A lone tryptophan sits near the N terminus of the target, a bacterial RidA family protein, in a helix where lysines give way to greasy side chains. The binder is a helical miniprotein of 74 residues.

Target sequence: MKKWILLFVFLAGGLLVKGQEINTPKPVAPYSQSVMTNSGILFISGQIPINPKTKELVKGAIKAATKQVMENIGAILKKNSMDYSNIVKCTVFLTDIKDYSAVNEVYGSFFKGKYPAREAIQVVHLPLGAIIEISAIASK

Starting binder: SNLTEEEKRQYKALLRLLRLYVKLSGQIKAATDGREKAALESDRAAAMFSIQYSMEEMSDDLVESVFRQFAAEQ

Modelled complex:
């Protein structure tokens, strides 16, 4: 409750609304981390290589970044009582297509037997200067 | 302070994210290239999402202590 007022004041450049008890608005990004359909399909928003404990982008080579992204996807799967075998589709976004082979090496290590459908594309920018982003669709 | 290790980690992460948000805001104001500015705005939106996520898992008192520290730094 009070913490969301502090965020609101911070975003307004420190402008305080006086003389009135205000609602404690929760700033809302216009998307969810994941969405589960009634039929049991889980749509996982694109993950960048943010360490979930430090909230920092993993620095270093593409292999370390890919590992962190796949682990972030795994954490979302686990929260929904799923694992990597439930993934049916991935979309890979890279800032440098020359990383393709290195991404495949790490990405592939998270699956046993069957691989999901996939596309991989090069883009000019990913949030926070990430070098890779992966979204996923999973099914029970 | 008698913060747990998890609370110390959360404190540091949120403080860093607030600093990043302000830094990006200054860079957006200074940017003259449209593509550079759009990239910075995307980065700032991502930072805000991370702030919201971090705060969701934190107590009101812990969040308040971070904002007090940040305000003292200005």
């Amino acid at each position: 409750m009070k913490k969301w007022i502090l965020l609101f004041v911070f975003l307004a450049g420190g402008l305080l609304v006086k003389g009135q008890e205000i609602n404690t608005p929760k700033p809302v990004a216009p998307y969810s981390q994941s969405v589960m359909t009634n039929s049991g399909i889980l749509f996982i928003s694109g993950q960048i290589p943010i360490n979930p404990k430090t909230k920092e982008l993993v620095k270093g080579a593409i292999k370390a970044a890919t590992k962190q992204v796949m682990e972030n996807i795994g954490a979302i799967l686990k929260k929904n009582s799923m694992d990597y075998s439930n993934i049916v589709k991935c979309t890979v976004f890279l800032t440098d297509i020359k990383d393709y082979s290195a991404v495949n090496e790490v990405y592939g290590s998270f699956f046993k037997g069957k691989y999901p459908a996939r596309e991989a594309i090069q883009v000019v920018h990913l949030p926070l200067g990430a070098i890779i982003e992966i979204s996923a669709i999973a099914s029970k | 302070s008698n913060l747990t290790e998890e609370e110390k980690r959360q404190y540091k992460a949120l403080l860093r994210l607030l600093r990043l948000y302000v830094k990006l805001s200054g860079q957006i104001k200074a940017a003259t290239d449209g593509r550079e500015k759009a990239a910075l705005e995307s980065d700032r939106a991502a930072a805000m999402f991370s702030i919201q996520y971090s705060m969701e898992e934190m107590s009101d008192d812990l969040v308040e202590s971070v904002f007090r520290q940040f305000a003292a730094e200005q």

Every structure and every effect on binding described here comes from computation, with no experiment behind it. Each design makes one or more swaps in the incumbent, the best binder so far, and is compared with it. Swaps always name binder residues.

Carrying R16G+E64V, the binder is predicted to hold the target more weakly than the starting sequence does. Neither has a reliably modelled complex, so contacts cannot explain why. Glycine in helix 1 and valine in helix 3 both replace better helix formers, which may contribute.

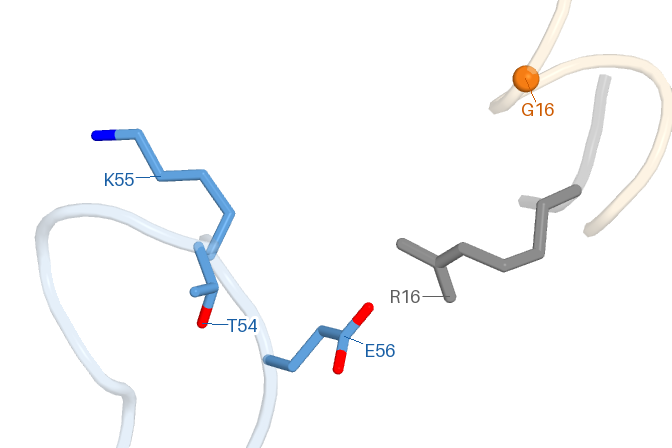
R16G near target T54, K55 and E56, with the old side chain gray, the new one orange and target residues blue. The close-ups each come from a single predicted structure, whose polar contacts are dashed; the description keeps to bonds found in a majority of the models.

With E56R in place, predicted binding falls. The swap reverses a charge near the end of helix 2, but the binder's placement remains uncertain, so no particular target partner can be blamed.

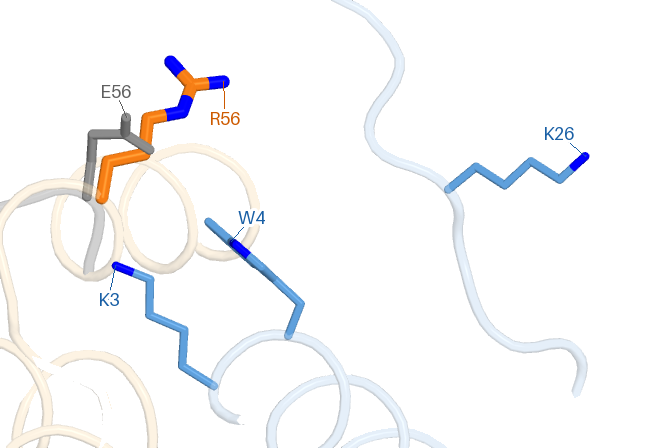
E56R near target K3, W4 and K26.

The binder is changed by V22L+E56Q, and computed binding suffers. Helix 1 gets a larger hydrophobic side chain, while binder position 56 becomes neutral. Again there is no dependable geometry to interpret.

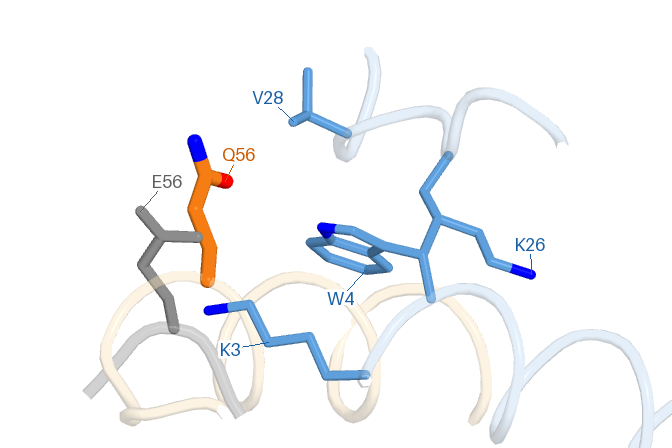
E56Q with target K3, W4, K26 and V28.

Against the incumbent, I51H likely loses on predicted binding. A polar ring replaces a hydrophobic side chain in helix 2, and the binder still has no settled position on the target.

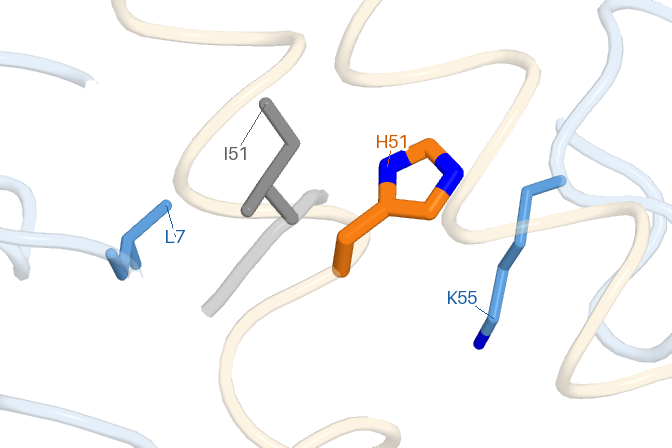
I51H beside target L7 and K55.

For L17A+A39S+D43F, the affinity prediction points down. The swaps shorten a leucine in helix 1 and, in helix 2, add a hydroxyl and trade an acid for an aromatic ring. No trustworthy contacts separate their effects, and the starting sequence remains the incumbent.

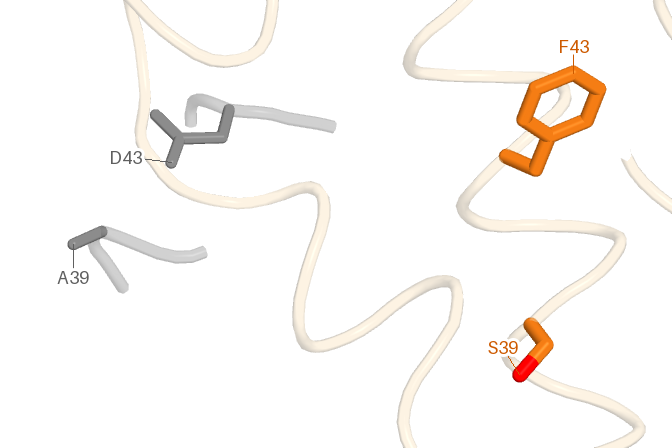
D43F and A39S, with the old binder overlaid on the new placement and no target residue near enough to draw.

Carrying Y53Q, the binder forms a far stronger predicted interaction, and this design becomes the incumbent. The complex now has a well-defined arrangement, yet Q53 in helix 2 only grazes target Q33. So light a contact hardly explains the gain. Perhaps the bulky tyrosine obstructs docking, while the slimmer, flexible glutamine leaves room.

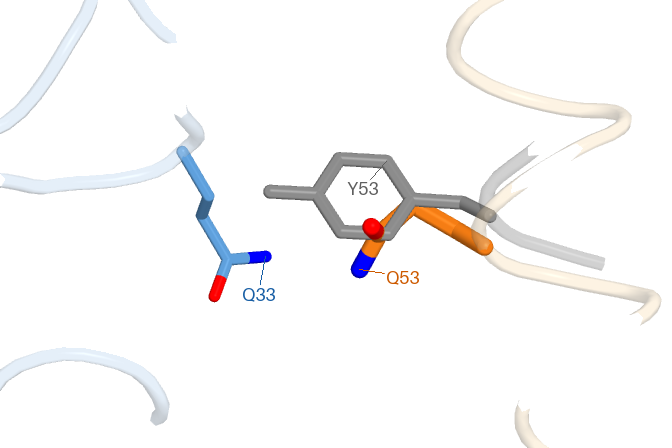
Y53Q beside target Q33.

With S54Q in place, modelled binding drops. The serine in helix 2 just reaches target K55, whereas glutamine rests against it. Binder R16 also gains a salt bridge to target E56, and binder Q52 a hydrogen bond to the target P27 backbone. However, binder A13 loses its packing with K55, so the longer side chain may displace a useful contact.

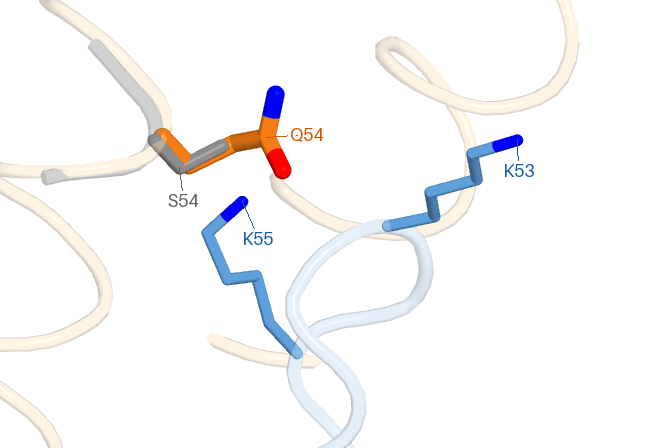
S54Q near target K53 and K55.

The next swaps are A46F+E64S, and the expected result is weaker binding. In helix 2, phenylalanine extends alanine's contact with target L128 to I48 and P127, and binder Q52 gains hydrogen bonds to the target backbone. In helix 3, serine only skims target K2 and L6, where glutamate lies against L6. Either swap could be responsible, and the added contacts do not save the design.

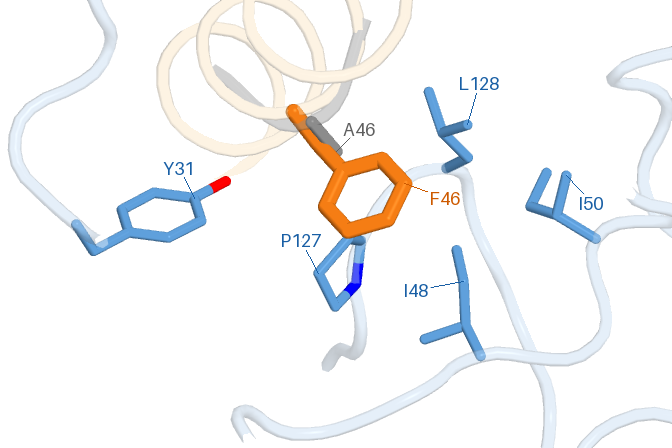
A46F among target Y31, I48, I50, P127 and L128.

Set against the incumbent, V63Y likely ties on predicted binding. The tyrosine in helix 3 keeps valine's contact with target K3, hydrogen-bonds to its backbone and reaches target L6. Binder R16 gains its salt bridge, but binder M55 leaves target W4 and binder M58 loses a backbone hydrogen bond to K3. Gains and losses seem to cancel, and valine stays.

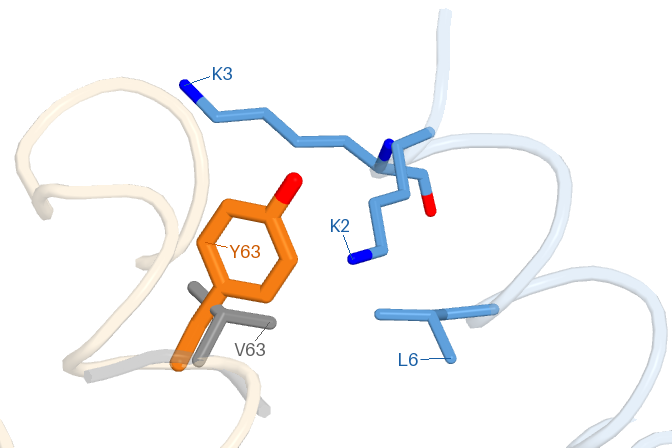
V63Y with target K2, K3 and L6.

The call on R16N is lower predicted affinity. From helix 1, arginine hydrogen-bonds to the backbone of target K55 and lies along target E56. Asparagine makes only a glancing contact with E56, suggesting that a polar side chain needs length to reach this loop.

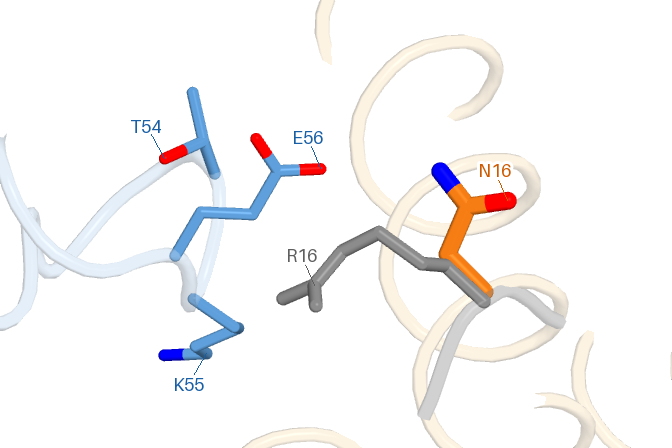
R16N facing target T54, K55 and E56.

Carrying Y21A+S50L, the binder is predicted to bind more strongly, and both swaps pass into the new incumbent. Leucine in helix 2 nestles against target I50, which serine scarcely reaches. Alanine in helix 1 gives up tyrosine's contacts with target F10 and L11, and the binder shifts, losing other contacts with target K3, W4 and L11. The hydrophobic pairing with I50 plausibly drives the gain, though neither swap is tested alone.

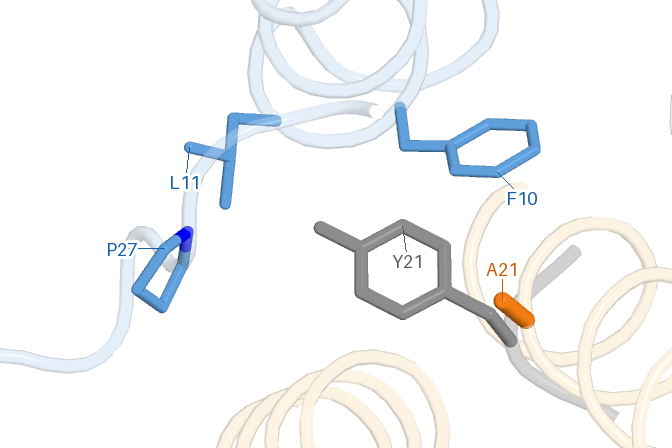
Y21A near target F10, L11 and P27.

With L20Y in place, computed binding falls. The tyrosine in helix 1 presses on target L128, which leucine only brushes, and binder M48 regains target L11. These contacts do not explain the loss, although the binder moves, possibly to accommodate the ring.

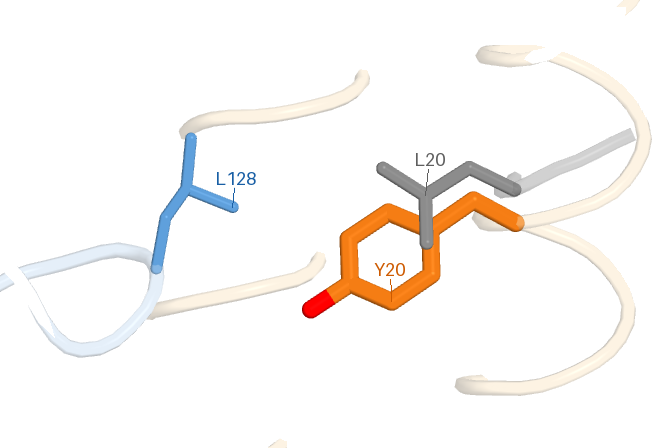
L20Y beside target L128.

The binder is changed by F67M, with no net effect on predicted binding. In this incumbent the phenylalanine in helix 3 has no steady target partner, and methionine merely grazes target L7. Little appears to be at stake in this arrangement, and F67 is retained.

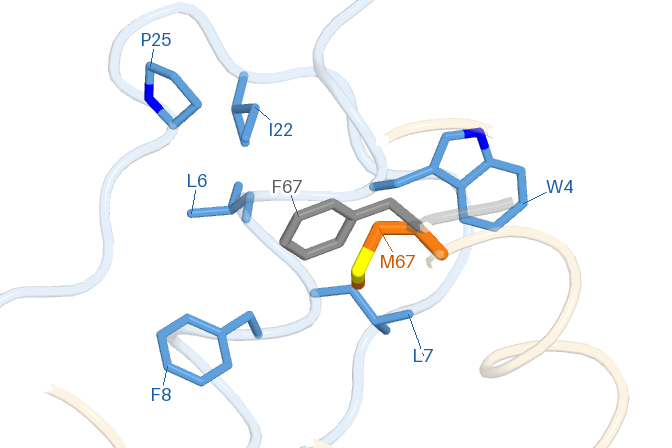
F67M with target W4, L6, L7, F8, I22 and P25.

Against the incumbent, D43Y+S54D+V63Q is predicted to lose heavily, and the complex no longer has a reliable geometry. Binder D43 hydrogen-bonds to target H125 and the backbone of target L128, a job that suits a compact carboxylate. Binder S54 only skims target K55, and binder V63 has no lasting contact. Losing the aspartate is therefore the leading suspect, though the swaps are not separated.

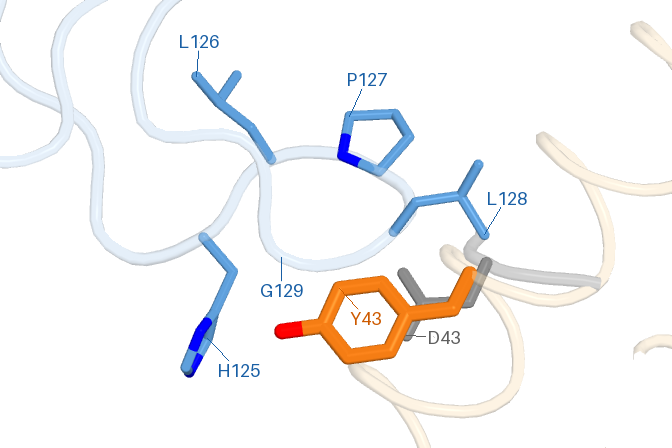
D43Y at the target loop from H125 to G129.

For E64R, the affinity prediction is flat. The swap removes an acid in helix 3 that lies close to target E21, but arginine finds no steady partner. That like-charge encounter apparently costs little, and E64 stays.

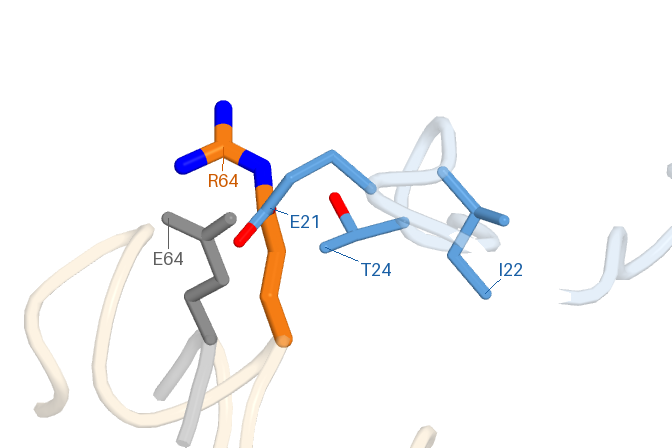
E64R near target E21, I22 and T24.

Carrying M48L, the binder roughly matches the incumbent's predicted binding. Methionine in helix 2 sits against target F10 and V28, while leucine keeps no consistent contact as the binder shifts. The contacts alone do not explain the tie, and the swap is not kept.

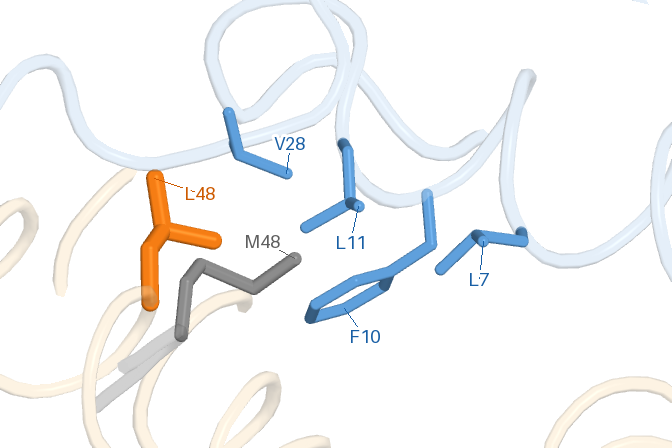
M48L with target L7, F10, L11 and V28.

With R9I+A21Y+F49H in place, predicted binding rises, and this design takes over as incumbent. Isoleucine in helix 1 removes a positive charge beside target K53 and fits against target K53 and T54. The restored tyrosine again covers target F10 and L11. Histidine in helix 2 keeps phenylalanine's contact with target Y31 but lets go of S32 and Q33.

The binder also shifts, so its M48, Q52 and M55 recover contacts with target L11, W4 and K3, respectively. Charge relief and renewed packing on the target helix may both help, but no swap can claim the credit alone. Earlier designs also lose the close approach of binder R9 to target K53 without improving.

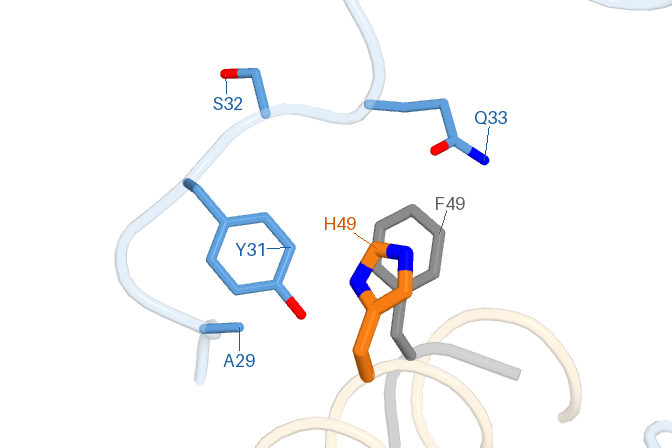
F49H beside target A29, Y31, S32 and Q33.

The binder is changed by L17E+A46V+M55Y, and predicted binding is severely impaired. Glutamate still lies against target K55, and valine adds target P127 to alanine's contact with L128. Tyrosine, however, loses methionine's packing with target K3, W4 and L7 and its backbone hydrogen bond to K3. The binder moves, shedding further contacts along that helix. A rigid ring may fit poorly where flexible methionine does well, although the other swaps could contribute.

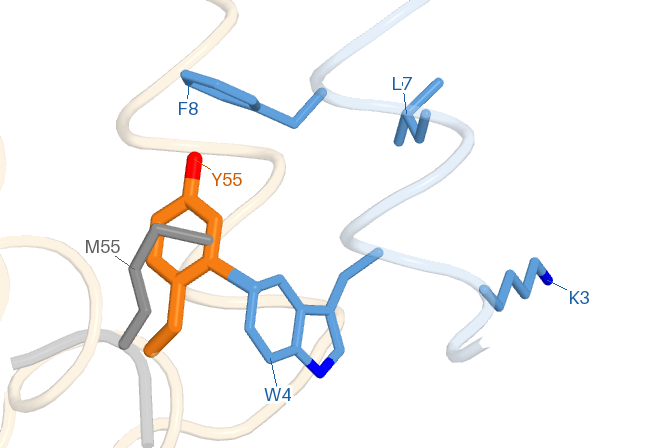
M55Y near target K3, W4, L7 and F8.

The best design overall carries R9I+F49H+S50L+Y53Q, with its original Y21 back in place, and is predicted to bind far better than the starting sequence.

Final binder: SNLTEEEKIQYKALLRLLRLYVKLSGQIKAATDGREKAALESDRAAAMHLIQQSMEEMSDDLVESVFRQFAAEQ

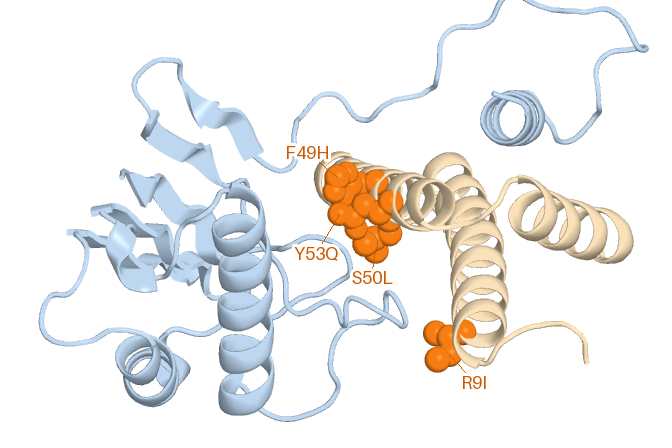
The final complex, with the target pale blue, the binder pale orange and side chains that differ from the start as orange spheres.

The predictions favor a binder that covers the target's N-terminal helix with hydrophobic side chains. Binder L18, Y21, V22, F67 and F70 gather around target F10, binder M48 and I51 meet target L7, and flexible M55 spans target K3, W4 and L7. Polar contacts border this patch: the backbones of binder M55 and M58 hydrogen-bond to target K3, and binder Q52 rests on target W4 while bonding to the backbone of target P27 and A29.

Across the target's loops, the favored binder has a short acid at 43 for target H125 and L128, a long arginine at 16 to reach the backbone around target T54, and an acid at 57 for target K55. It also places hydrophobic L50 against target I50, uncharged I9 beside target K53 and H49 on target Y31, though these are tested only in combinations.

The clearest single preference is glutamine over tyrosine at binder position 53. The predictions discourage shortening binder R16, enlarging L20 to tyrosine or lengthening S54 to glutamine and, less certainly, putting aromatic rings at binder positions 43, 46 or 55.